The target is FAD assembly factor SdhE from Aliarcobacter cryaerophilus.

Target sequence: MIVLLKKKYDDLTYSERLFVNDIFENATKEDLEVLKNIYFIDMEDIKEIFLTSPYSDDKIFLEILKDYKCK

Starting minibinder: QSIRESLEYVKESLEELKEQLKETTDPEDRKDLKILIRYLERVIRMVEGNENLSEEEKRRALRIAGFAIIALKFKLARRHQ

Predicted structure:
């Protein structure tokens, strides 16, 4: 389990990491609502990338994720 | 990352997705690719053509677009495990 979670964030390219880091640092609840409403996006994927990232203990983003319990 | 750099990444990703769509036969994969392609085309038009958007609104649109590209990558990989 932990190894798979690390690989999800670690499997991202440098450019991809810039985008996910920006989400983890700057996204609001409104931004996540937009993401959730994009037809193909599964919020579980967002959570899994976050939990394997260096941001995994960021209280601000963790609080936002509470509203999007694992679907 | 600057708006210019983010826009270039989104544009490059859009072209890659269009090429991927040509080779994709799974109906669910094709549906998801088409949805993202249309979304990215809209974002690019909005960022390049809509001078009423603030710099922050442009950053937000590109941030969401970039993450949507990554999320689709994982969705398709998960579907075909």

All structures and outcomes here are computed predictions rather than measurements, and real binding may differ.

Q: Trial 1 edits the starting design, where binder D32 in helix 2 and A68 in helix 3 both rest against target F40. Is predicted binding gained or reduced with D32M/A68I?

A: Reduced, so the starting design remains the current lead. M32 adds target Y39, and I68 adds target L35, I38 and I41. However, binder K31 loses its hydrogen bond to target Y39, and binder I35 leaves target F40. The larger side chains may displace their neighbours, offsetting the new contacts.

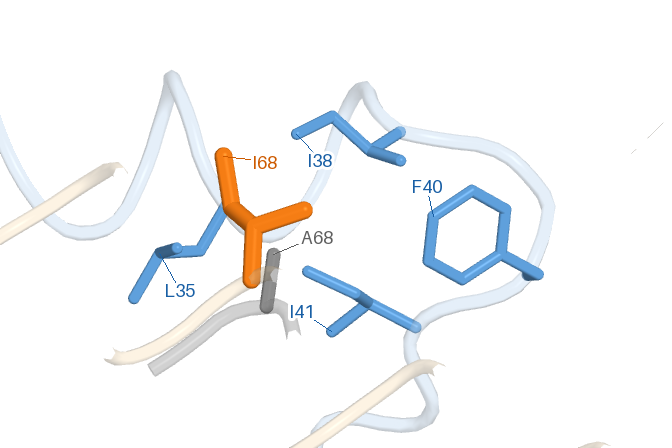
A68I beside target L35, I38, F40 and I41, with the old side chain gray, the new one orange and target residues blue. Here and below, any dashes link polar atoms that lie close in one sampled model; the text counts only contacts that most of the models share.

Q: Binder R63 in helix 3 touches target D22 and I23 and forms salt bridges with D22 and D31, while binder K18 and R38 have no steady target contact. Does K18Q/R38V/R63M hurt predicted binding in trial 2?

A: No, it helps, and all three edits enter the current lead. M63 gives up the salt bridges but still lies against target D22 and I23, and binder R59 now pairs with D22. Methionine may suit the nonpolar I23 while a neighbour handles the charge, though the gain cannot be assigned to one edit.

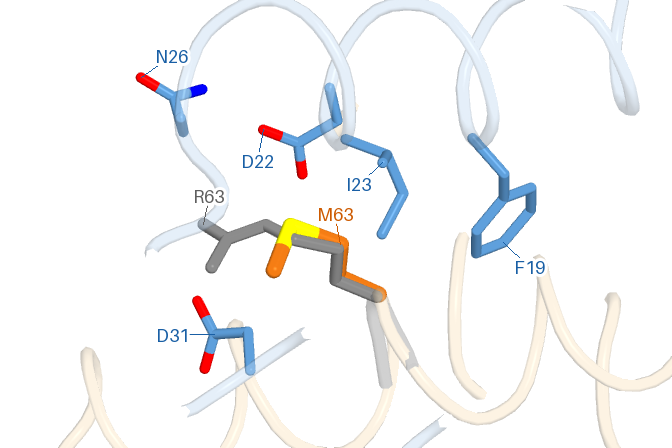
R63M with target D22, I23 and D31.

Q: Binder L36 touches target F40, binder R59 pairs with target D22, and binder F67 sits among target V20, I23, L35 and I46. Is the L36E/R59E/F67N variant of trial 3 expected to bind worse?

A: Yes, far worse, and the current lead stays. The variant cannot be placed on the target with confidence, so its contacts are unknown. Each edit is a plausible cause: two put polar groups against hydrophobic surface, and R59E sets an acid near another acid.

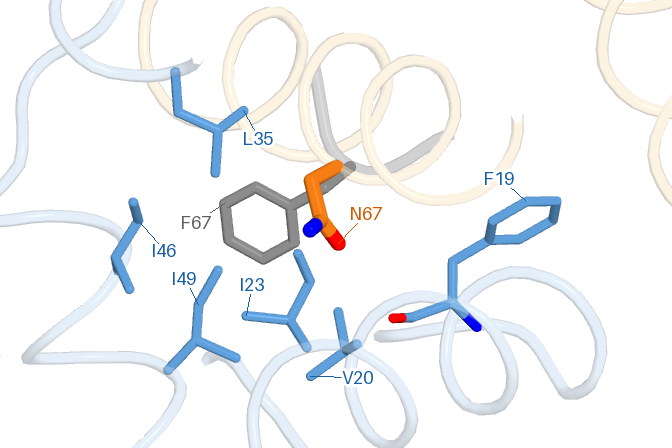
F67N, laid onto the earlier design's pose, with target V20, I23, L35 and I46.

Q: Binder K31 hydrogen-bonds to target Y39, binder A71 touches target I41, and binder K75 hydrogen-bonds to the backbone of target F40. In trial 4, does K31S/A71R/K75R compromise modelled recognition of the target?

A: Yes, severely, and the edits are dropped. No reliable bound arrangement emerges. A long, charged arginine may fit poorly where alanine meets target I41, but disturbing either lysine's hydrogen bond could also contribute.

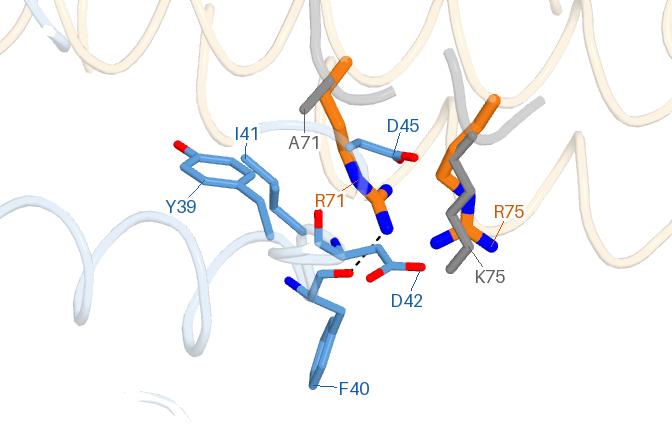
A71R/K75R with target Y39, F40, I41, D42 and D45.

Q: Binder R60 in helix 3 forms a salt bridge with target D31. So, R60M in trial 5: good idea or bad idea for binding?

A: Bad idea; predicted binding drops sharply, and R60 stays. M60 still touches target D31 but cannot pair with its charge, and binder D32 loses contact with target F40. Since this edit comes alone, it suggests that the positive charge matters here.

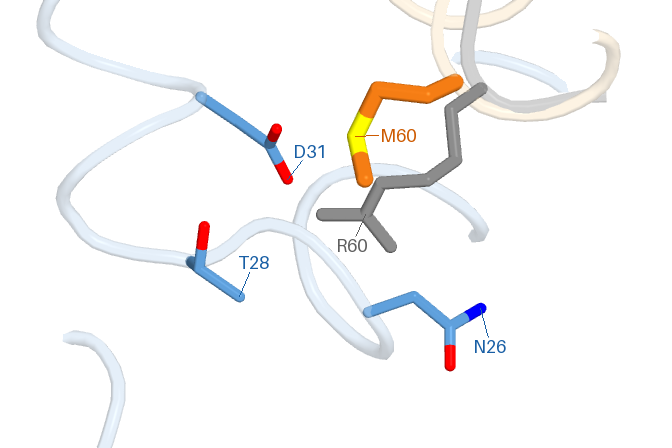
R60M with target N26, T28 and D31.

Q: Binder Y9 in helix 1 touches target S15 and F19, and binder I35 touches target Y39 and F40. Binder R78 forms salt bridges with target D42, D45 and E48, close to the like-charged K8. In short, what is the expected effect of Y9T/I35L/R78Y in trial 6?

A: It is expected to diminish binding, so the current lead stands. T9 keeps only target F19, L35 keeps only target Y39, and Y78 finds no steady partner. Losing the acidic cluster is a plausible cost, but all three positions give something up.

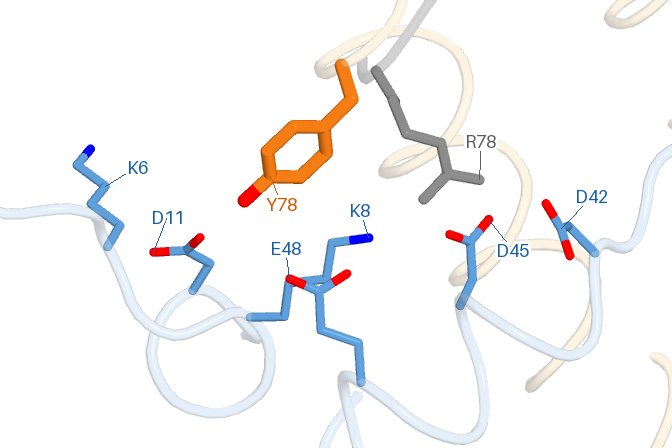
R78Y with target K8, D42, D45 and E48.

Q: In helix 3, binder A68 touches target F40, and binder F74 lies against target K8, L12, D45 and I49. Is predicted binding gained or reduced with A68L/F74W in trial 7?

A: Greatly reduced, and neither edit is kept. L68 adds target L35, I38 and I41, while W74 loses target D45. As with A68I, the hydrogen bond from binder K31 to target Y39 disappears. This hints at crowding around position 68, although the bulkier tryptophan may share the blame.

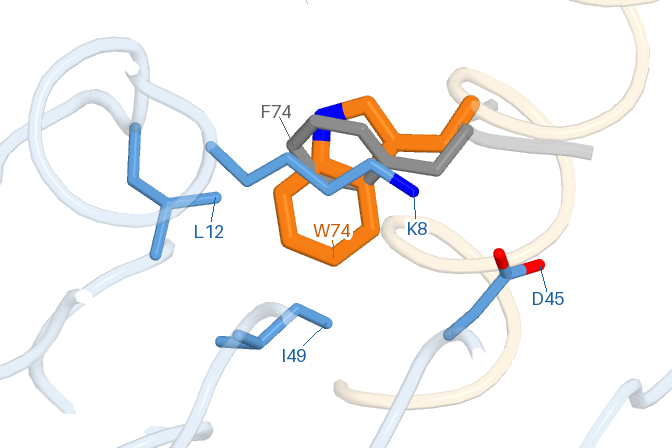
F74W with target K8, L12, D45 and I49.

Q: Binder I70 in helix 3 rests against target E16. Does I70V hurt predicted binding in trial 8?

A: No, it helps, and V70 joins the current lead. Although smaller, valine keeps target E16 and also meets V20. Trimming the side chain probably lets it settle more snugly while staying hydrophobic.

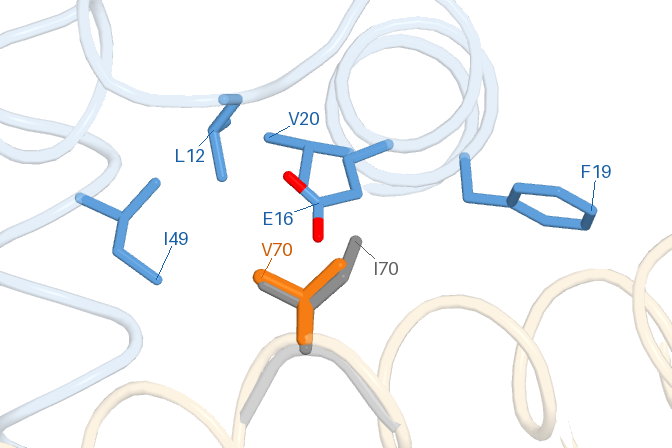
I70V with target L12, E16, F19, V20 and I49.

Q: Binder Q1 at the N-terminus touches target L18, binder K34 has no steady target partner, and binder V70 meets target E16 and V20. Is the Q1P/K34R/V70T variant of trial 9 expected to bind worse?

A: Yes, worse, so it is set aside. P1 adds target F19, but T70 loses target V20. Threonine resembles valine with a hydroxyl replacing a methyl, which may suit this nonpolar spot less well, though the other edits could matter too.

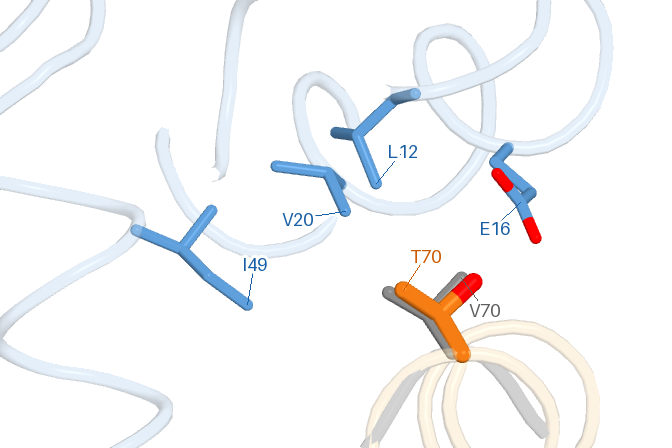
V70T with target L12, E16, V20 and I49.

Q: Binder G49 lies in a loop with no lasting target contact. In trial 10, does G49Q compromise modelled recognition?

A: No, recognition is essentially unaffected, and the current lead keeps G49. Glutamine does not engage the target either, which probably explains the indifference.

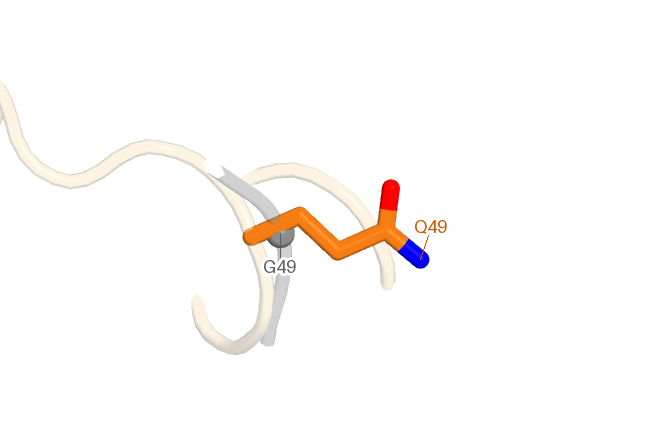
G49Q, with no target residue near enough to be drawn.

Q: Binder K31 in helix 2 lies against target Y39 and hydrogen-bonds to it. K31Y in trial 11: good idea or bad idea for binding?

A: Neither, really. Predicted binding holds steady, and K31 stays. Y31 touches target Y39 without the hydrogen bond, and binder I35 loses contact with that ring. The bond therefore looks dispensable, so its loss alone is unlikely to explain trials 1 and 7.

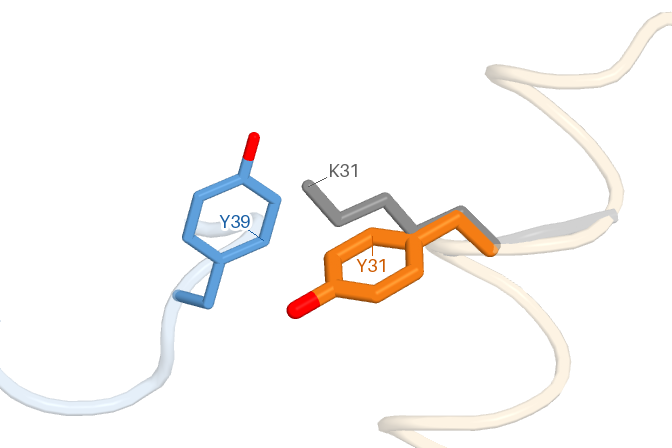
K31Y with target Y39.

Q: Binder Q1 touches target L18, and binder S6 in helix 1 touches target F19. Briefly, what is the expected effect of Q1I/S6E in trial 12?

A: It is expected to diminish binding greatly, and both edits are dropped. Those contacts persist, but E6 brings a negative charge close to target D22. Repulsion is the likeliest explanation, although S6E is not tested alone.

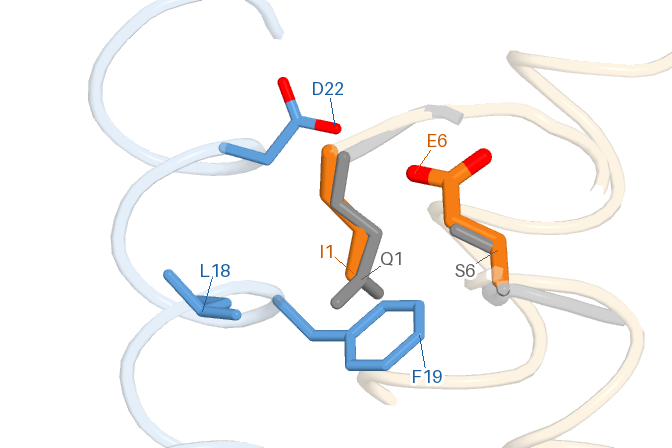
Q1I/S6E with target L18, F19 and D22.

Q: Binder L36 in helix 2 touches target F40, and binder K73 in helix 3 forms a salt bridge with target E16. Is predicted binding gained or reduced with L36F/K73P in trial 13?

A: Sharply reduced, leaving the current lead in place. F36 still meets target F40, but P73 loses the salt bridge and only grazes target L4 and K6. Binder K31 also leaves target Y39, and binder I64 leaves target D31. Proline lacks the backbone NH that helical hydrogen bonding needs, so it may distort helix 3; a cost from F36 cannot be excluded.

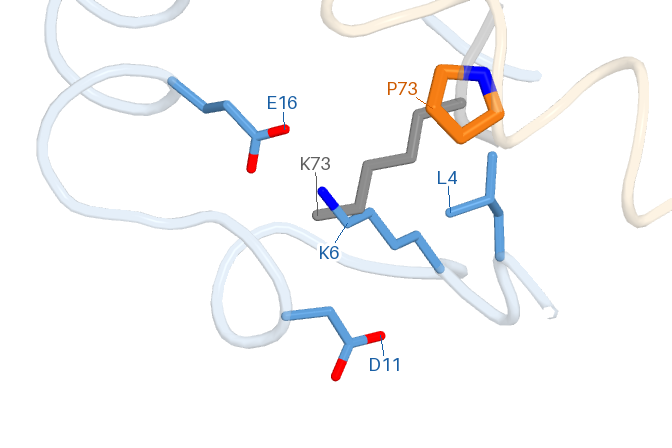
K73P with target L4, K6, D11 and E16.

Q: Binder E5 has no steady target contact, binder I35 touches target Y39 and F40, and binder M63 touches target D22 and I23. Does E5D/I35F/M63R hurt predicted binding in trial 14?

A: Yes, it hurts, and the edits are not kept. F35 has the same partners as before. R63 regains its salt bridges with target D22 and D31, while binder R59 loses its own with D22. This echoes trial 2 in suggesting that methionine at 63 leaves D22 available to R59, but neither trial isolates the position.

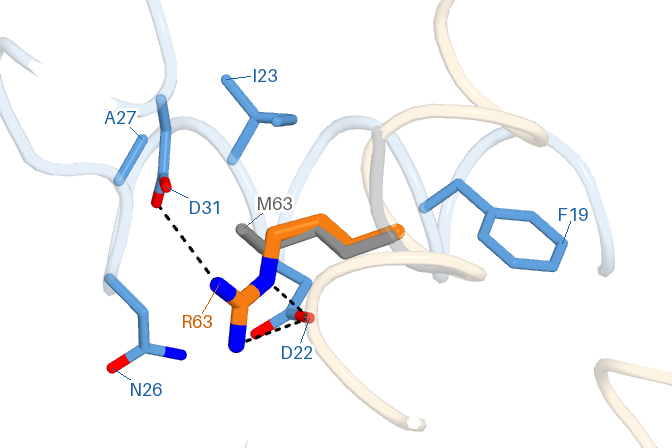
M63R with target D22, I23 and D31.

Q: Binder Y9 in helix 1 touches target S15 and F19, and the binder's own Y39 in helix 2 touches target I38. In trial 15, does Y9F/Y39Q compromise modelled recognition?

A: No, recognition improves, and both edits enter the current lead. F9 adds target E16, and Q39 adds target Y39. That target tyrosine trades its contact with binder K31 for binder L36 and I64, while binder F67 gains target F24. Removing a hydroxyl at 9 and a bulky ring at 39 may allow a closer fit, though their shares cannot be separated.

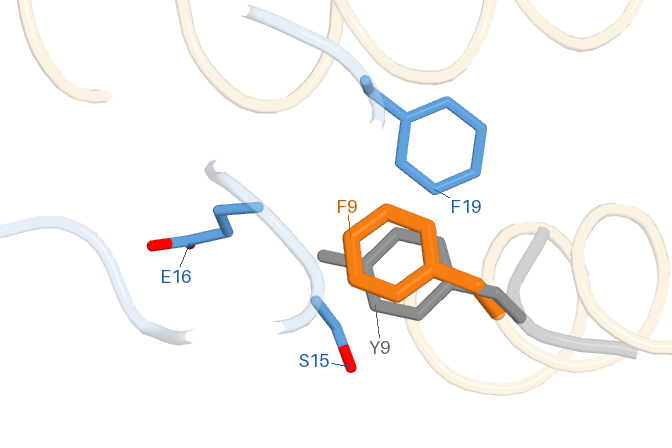
Y9F with target S15, E16 and F19.

Q: Binder A71 in helix 3 sits against target I41. Is the A71V variant of trial 16 expected to bind worse?

A: No, about equally, and A71 stays. V71 still touches only target I41. Binder M63 shifts from target I23 to F19, and binder R78 from target D42 to E48. The site apparently tolerates a slightly larger nonpolar group without rewarding it.

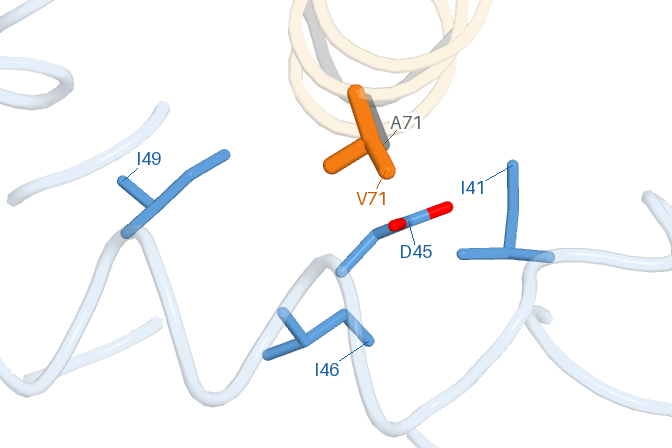
A71V with target I41, D45, I46 and I49.

The best design overall comes from trial 15. It carries Y9F/K18Q/R38V/Y39Q/R63M/I70V and is predicted to bind far better than the starting design, with a confidently modelled interface.

Final sequence: QSIRESLEFVKESLEELQEQLKETTDPEDRKDLKILIVQLERVIRMVEGNENLSEEEKRRALMIAGFAIVALKFKLARRHQ

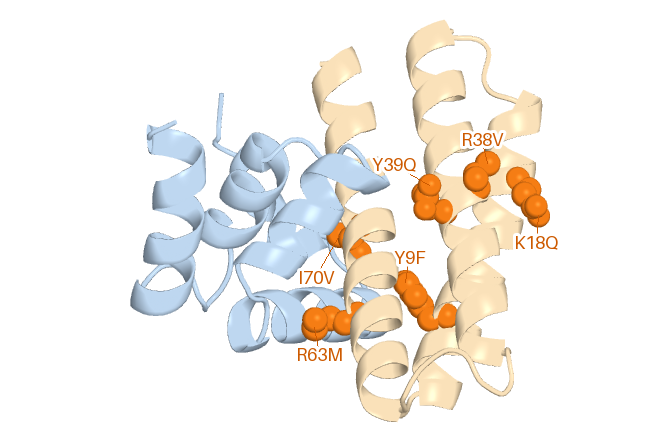
The final complex, with the target pale blue, the binder pale orange and side chains that differ from the start as orange spheres.

Against this target, the predictions favor a hydrophobic face along binder helix 3. F67 sits among target V20, I23, F24, L35 and I46, flanked by binder I64 and F74. Valine is preferred to isoleucine at 70, alanine or valine serves at 71, and the better designs have alanine at 68 and methionine at 63. From the other helices, binder S6 and F9 cover target F19, while binder I35, L36 and Q39 cover the target stretch from I38 to F40.

Around that face, the predictions favor positive side chains opposite the target's acids: binder R59 with target D22, K73 with E16, R78 with D42 and D45, and, best supported, R60 with D31. Binder K75 adds a hydrogen bond to the backbone of target F40.

They disfavor replacing R60 with uncharged methionine. Less certainly, because the edits come in groups, they also disfavor acids near target D22, polar residues at binder positions 36, 67 and 70, extra bulk at 68, arginine at 71, loss of charge at 78 and proline within helix 3.